# Fitting a minibinder to a sigma-70 region 2 protein

The binder covers a largely helical surface where aromatic and aliphatic side chains lie beside a positively charged patch. This surface belongs to an RNA polymerase sigma-70 region 2 domain-containing protein from Micromonosporaceae.

Target sequence: MVPEPRRSLRPVALPNAFCAIVAERRLLKDLAYRLLGSGGAAEHAVRLTYVRWYTMPQQEQDGIDSPAAWLVGTLVRICVDLLETPKL

Starting minibinder, 91 residues: SAEELAKALFKVKNGKPTVSRKAFDKEVKKFIKKLEKKGKEEAAKLFIEIVKKGLSKENEKLIEKFLEVLDDEEFDKALVLFPALKILMNQ

The two are predicted to dock like this:
């Protein structure tokens, strides 16, 4: 996982981008945990972030220049929404 | 590993990713079988449904429920299988 085996002598950008999206998951979980204070809530927020990414129309997804930045921004927004929703 | 799965699924043709349907079907079958062996029968059923319906806003809850029960390795593999599915269904 950590090694760049995708970095063969001729790395393929799209496979590298897919693996980068997977690699960002641990960063997203850590960020969500720091925002929400709960491992369970953090995993929930991360799941919603990836659901939103993969259910997006392909044309919209193709227009996103930095999937990693989009994932971070979307996660933060989801976390903020979760924090702003009163729980009784 | 998810990296090995990505190498098995994706080829680049004319600067664009392509996915072999045969390779995809093989990896899906392996993923489902592994879930079943771990007792994750409901997750396996949900994944089969996702493969049939595709990745769209209409089935977000199906996809969320599927992801909820995966361990880290399974989750990472799903994140590789999803874009492969998307490419195949875009045809």
């Amino acid at each position: 996982m950590v090694p760049e085996p995708r970095r063969s002598l001729r790395p393929v950008a799209l496979p590298n981008a897919f693996c980068a999206i997977v690699a960002e998951r641990r960063l997203l979980k850590d960020l969500a945990y720091r925002l929400l204070g709960s491992g369970g809530a953090a995993e929930h927020a991360v799941r919603l972030t990836y659901v939103r990414w993969y259910t997006m129309p392909q044309q919209e997804q193709d227009g996103i220049d930095s999937p990693a930045a989009w994932l971070v921004g979307t996660l933060v927004r989801i976390c903020v929404d979760l924090l702003e929703t009163p729980k009784l | 590993s998810a990296e090995e799965l990505a190498k098995a699924l994706f080829k680049v043709k004319n600067g664009k990713p392509t996915v072999s349907r045969k390779a995809f079907d093989k990896e899906v079958k392996k993923f489902i079988k592994k879930l079943e062996k771990k007792g994750k029968e409901e997750a396996a059923k949900l994944f089969i449904e996702i493969v049939k319906k595709g990745l769209s806003k209409e089935n977000e809850k199906l996809i969320e429920k599927f992801l909820e029960v995966l361990d880290d390795e399974e989750f990472d593999k799903a994140l590789v299988l999803f874009p492969a599915l998307k490419i195949l269904m875009n045809q």

The binder's fifth helix runs across target Phe18, Tyr50 and Tyr54 and forms salt bridges with Arg25 and Lys29. Its fourth helix covers target Arg47, Leu48, Val51 and Thr55. Every structure and effect here is computed, and none is measured. Each trial mutates the reference, meaning the best binder so far.

## Lys16Ile and Lys57Arg

What happens with Lys16Ile in the second strand and Lys57Arg in a loop? The pair is predicted to weaken binding and is dropped. Ile16 grazes target Ala13. Arg57 gains packing against target Thr55 and Pro57, a backbone hydrogen bond with Thr55 and a salt bridge to the target's Glu60. However, binder Leu67 and Glu68 trade their packing on target Arg47 for backbone hydrogen bonds, which may offset those gains.

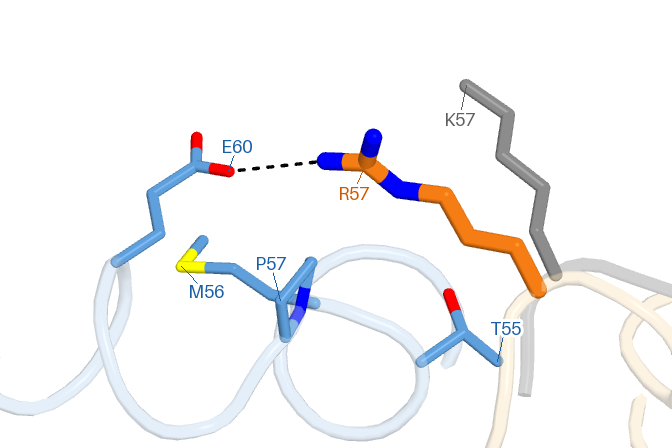
Lys57Arg, with the old side chain gray, the new one orange, and target Thr55, Pro57 and Glu60 blue. The close-ups each come from a single predicted structure, whose polar contacts are dashed; a bond that most other predictions lack is treated as absent in the text.

## Phe10Tyr and Glu60Lys

How does the binder take Phe10Tyr in a loop with Glu60Lys in the fourth helix? The modelled interface deteriorates, so the reference stands. Position 10 shifts from target Phe18 to Leu14. Lys60 still rests on target Val51 and Thr55, but loses the hydrogen bond to Thr55 and brings positive charge near Arg52. Either mutation could be responsible.

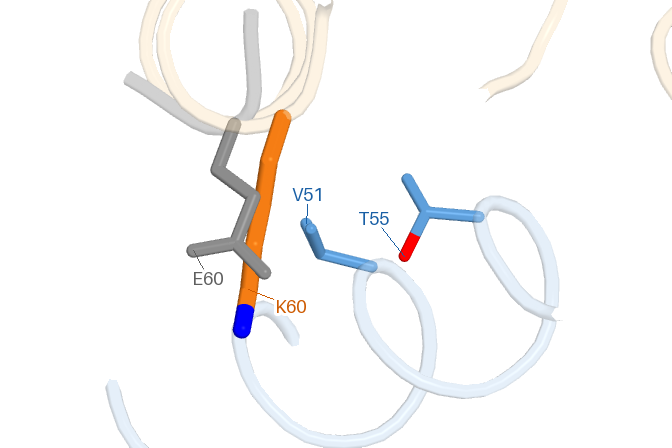
Glu60Lys beside target Val51 and Thr55.

## Glu3Asp

Does Glu3Asp, shortening an acid in the first helix, matter? It is predicted to diminish binding and is not kept. A faint touch on target Cys19 disappears, and binder Leu67 and Glu68 again stop packing against target Arg47. The local contacts offer little explanation.

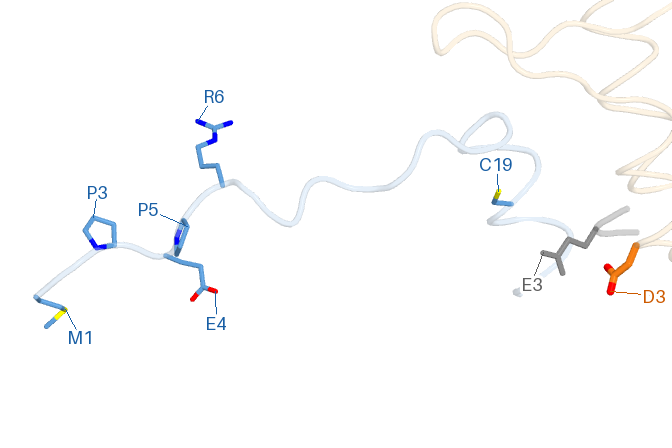
Glu3Asp with target Cys19 and N-terminal residues including Arg6.

## Phe82Met

What does Phe82Met do in the fifth helix? The modelled interaction gets weaker, and phenylalanine stays. Both side chains lie against target Tyr54, so a rigid aromatic ring probably suits that tyrosine better than a flexible chain does.

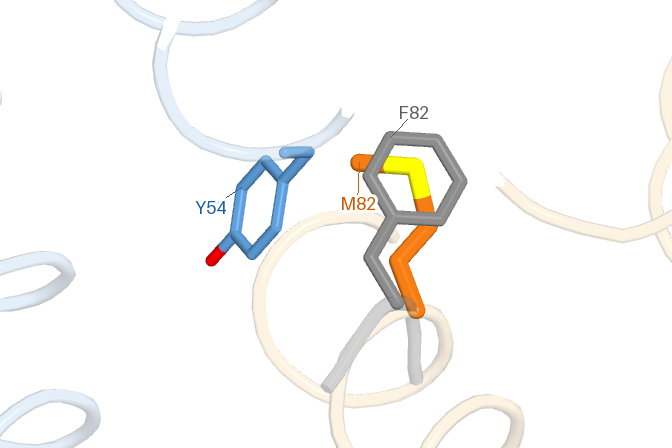
Phe82Met next to target Tyr54.

## Glu60Ser and Glu68Tyr

What if the fourth helix carries Glu60Ser and Glu68Tyr? Together they are predicted to be very harmful and are discarded. In the reference, Glu60 touches target Val51 and hydrogen-bonds to Thr55, while Glu68 leans on target Arg47. The variant cannot be placed reliably, leaving its contacts and each mutation's share unknown.

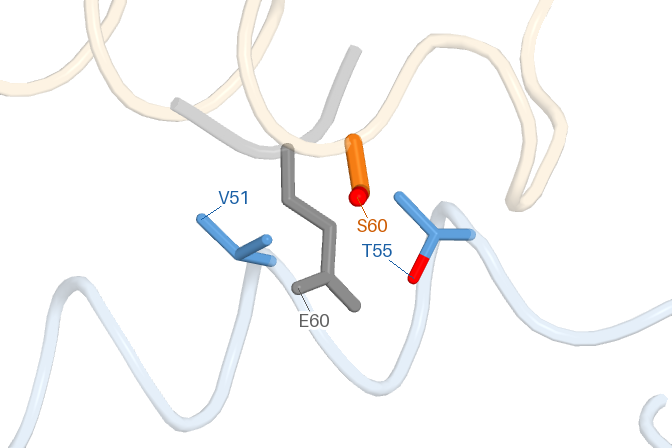
Glu60Ser with target Val51 and Thr55.

## Asp72Glu and Pro83His

How do Asp72Glu and Pro83His, both in the fifth helix, fare? They are predicted to boost binding greatly, and this variant becomes the reference. Glu72 keeps the salt bridges to target Arg25 and Lys29, though it approaches the like-charged Glu43. His83 contacts target Tyr54, where proline met both Phe18 and Tyr54, and binder Asn90 gains a hydrogen bond to target Gln58. Proline disrupts helical hydrogen bonding, so replacing it may let the helix settle, but this trial cannot separate the two mutations.

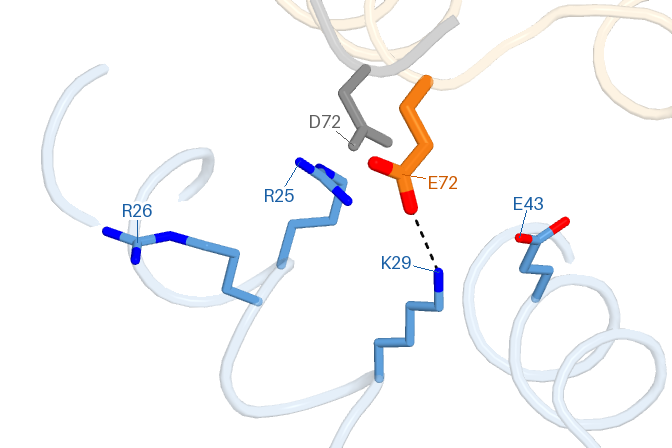
Asp72Glu among target Arg25, Lys29 and Glu43.

## Ser56Gly

What comes of Ser56Gly in the loop before the fourth helix? The modelled interface deteriorates sharply, so serine remains. Ser56 only brushes target Thr55, yet the variant has no dependable bound position. Glycine's flexibility may unsettle the loop.

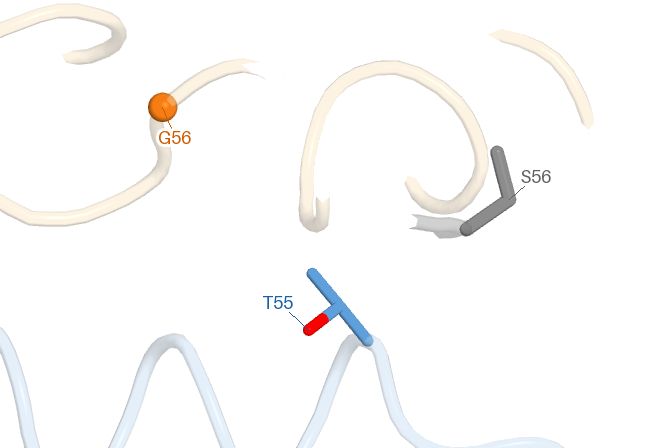
Ser56Gly near target Thr55, with the variant laid onto the reference pose.

## Leu70Tyr and Leu79Val

What about Leu70Tyr in a loop and Leu79Val in the fifth helix? The pair is predicted to weaken binding severely, and both leucines stay. Leu70 makes a backbone hydrogen bond to target Arg47, and Leu79 nestles against target Tyr50 and Tyr54. Valine may be too short for those rings, or tyrosine too bulky for the loop, but the variant's placement is too uncertain to tell.

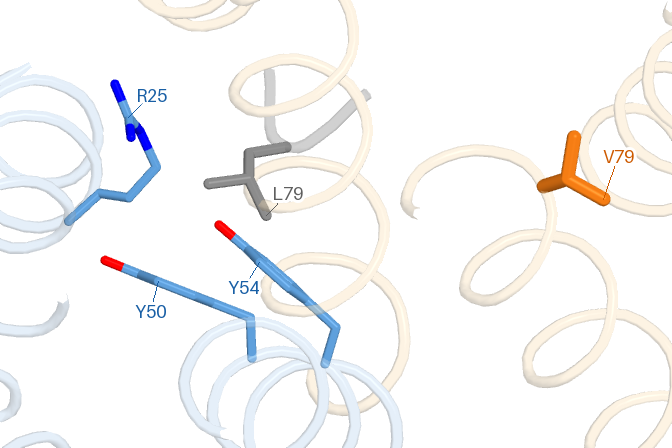
Leu79Val overlaid on the reference pose, with target Arg25, Tyr50 and Tyr54.

## Lys86Phe

How does Lys86Phe, late in the fifth helix, work out? It is predicted to be harmful and is set aside. Lysine lies along target Tyr54 and Gln61 and donates a hydrogen bond to the Met56 backbone. Phenylalanine touches target Gln58 and Gln61 but cannot supply that bond, a likely cost.

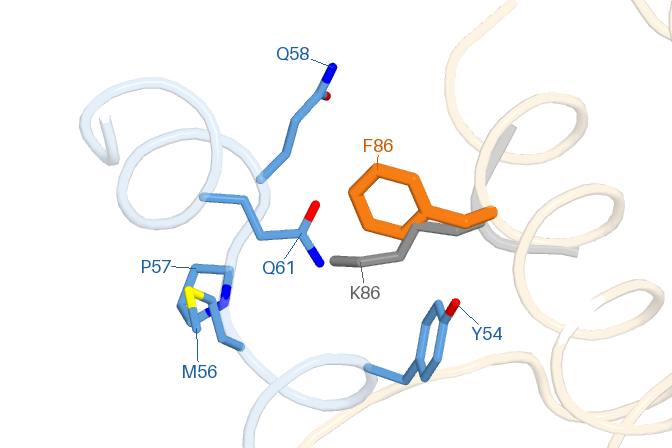
Lys86Phe with target Tyr54, Met56, Gln58 and Gln61.

## Ser56Gly and Ile63Arg

What if Ser56Gly comes with Ile63Arg in the fourth helix? The modelled interaction gets much weaker, and neither is retained. Ser56 lightly touches target Thr55, and binder Ile63 skims target Val51 and Thr55. No trustworthy complex emerges for the variant. Glycine alone has a similar effect, so arginine's role is unclear.

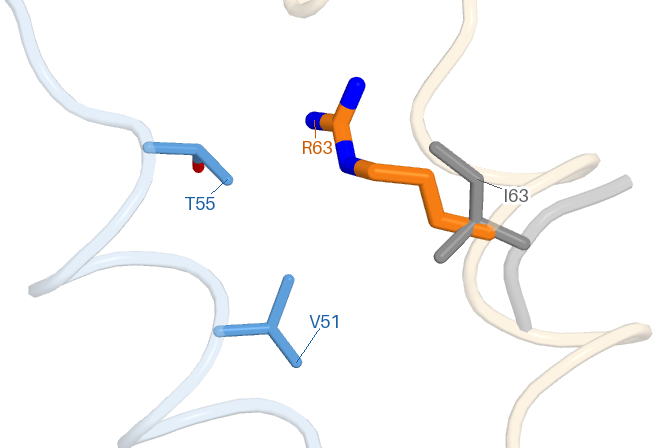
Ile63Arg beside target Val51 and Thr55.

## Phe75Glu

What does Phe75Glu bring to the fifth helix? It is predicted to diminish binding drastically, leaving the reference unchanged. Phe75 sits among target Arg25, Arg47 and Tyr50. An acid might seem suited to the arginines, but the variant finds no convincing placement, suggesting that the ring's broad packing matters more.

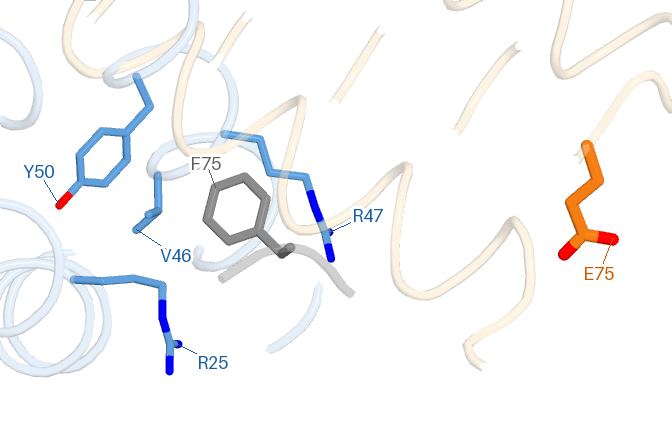
Phe75Glu superimposed on the reference pose, with target Arg25, Arg47 and Tyr50.

## Ala6Ser

Does Ala6Ser in the first helix make a difference? The modelled interface improves, and Ser6 joins the reference. Both residues rest on target Phe18. Elsewhere, binder Glu72 no longer sits close to target Glu43, which may ease repulsion, though the contacts at position 6 do not explain the gain.

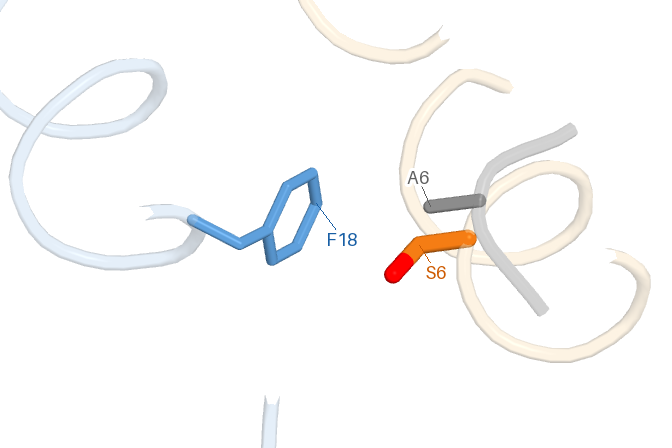
Ala6Ser next to target Phe18.

## Pro17Met

What follows from Pro17Met in the second strand? It is predicted to be harmless but no real help, so proline stays. Pro17 has no consistent contact in this reference, whereas Met17 reaches target Pro15 and binder Phe10 meets target Phe18. This extra packing apparently adds little.

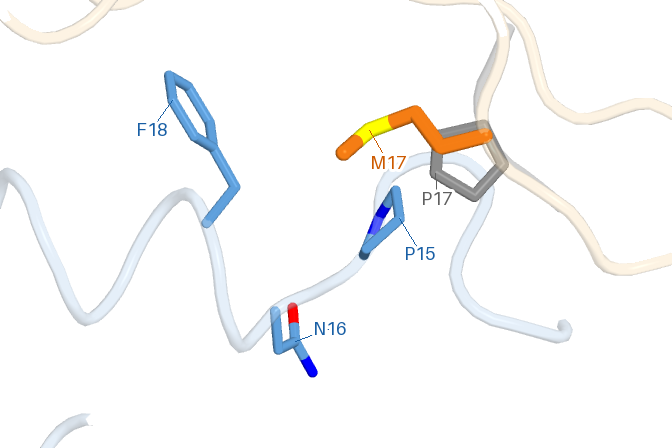
Pro17Met with target Pro15, Asn16 and Phe18.

## Glu72Asp

What happens when Glu72Asp restores the fifth helix's original acid? Predicted binding is essentially unchanged, and the reference keeps Glu72. Either acid forms salt bridges with target Arg25 and Lys29. This points to Pro83His as the main source of the earlier paired gain.

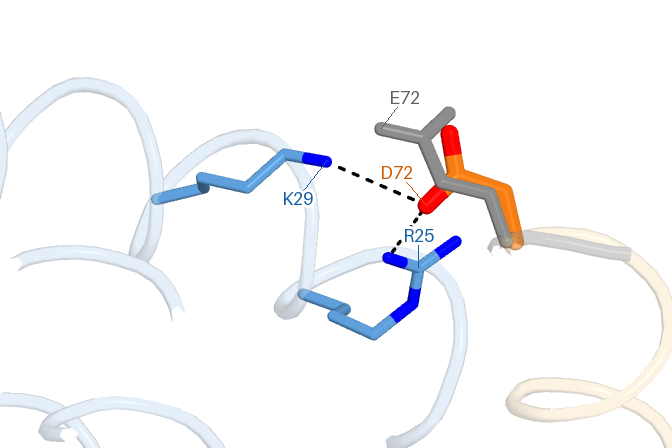
Glu72Asp beside target Arg25 and Lys29.

## His83Asp

How does the same helix respond to His83Asp? The mutation is predicted to weaken binding greatly and is dropped. His83 fits against target Ala17 and Tyr54, while the variant cannot be positioned with confidence. A short, charged side chain probably suits this fairly nonpolar spot poorly, so merely avoiding proline is not enough.

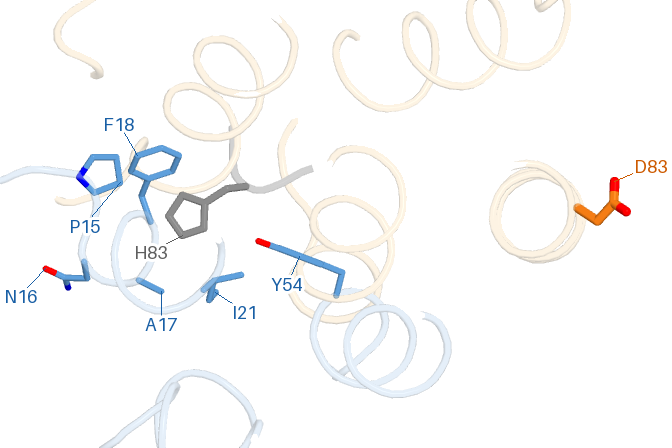
His83Asp laid onto the reference pose, with target Ala17, Phe18, Ile21 and Tyr54.

## Glu60His and Phe75Asp

What results from Glu60His in the fourth helix with Phe75Asp in the fifth? The modelled interaction gets weaker, and neither is adopted. His60 only grazes target Val51 and Thr55, where glutamate packs. Asp75 forms a salt bridge with target Arg25 but gives up the ring's packing on Arg25, Arg47 and Tyr50. The new charge pair seems not to repay the packing lost at the two sites.

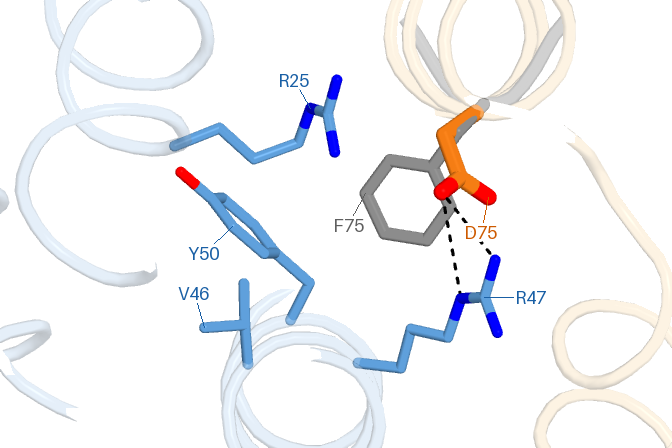
Phe75Asp among target Arg25, Arg47 and Tyr50.

## What this target wants from a binder

The best design carries Ala6Ser, Asp72Glu and Pro83His, and is predicted to bind far better than the starting one.

Final sequence: SAEELSKALFKVKNGKPTVSRKAFDKEVKKFIKKLEKKGKEEAAKLFIEIVKKGLSKENEKLIEKFLEVLDEEEFDKALVLFHALKILMNQ

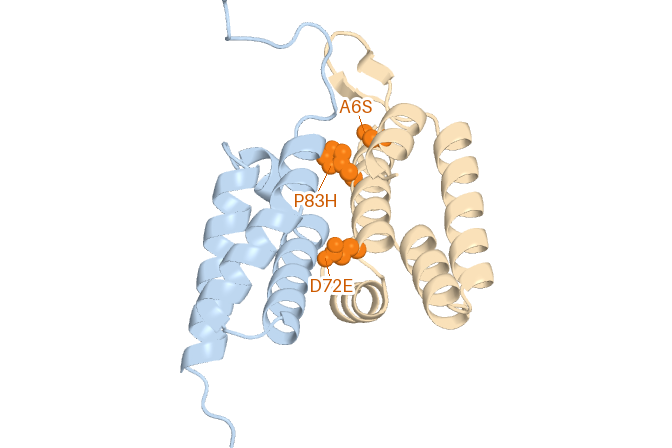
The final complex, with the target pale blue, the binder pale orange and the side chains that differ from the start as orange spheres.

The predictions favor an interface carried by the binder's fifth helix. Acids at 72 and 76 meet target Arg25, and either glutamate or aspartate at 72 also reaches Lys29. Phe75 supplies a ring among target Arg25, Arg47 and Tyr50, while binder Leu79, Phe82 and His83 gather around target Tyr54. Farther along, Lys86 and Asn90 provide polar groups for target Gln58, with the lysine also bonding to the Met56 backbone.

In support, the predictions favor serine at binder positions 6 and 56, and a fourth helix that retains Glu60 and its packing on target Arg47. They argue against acids at 75 or 83, glycine at 56, methionine at 82, phenylalanine at 86 and aspartate at 3.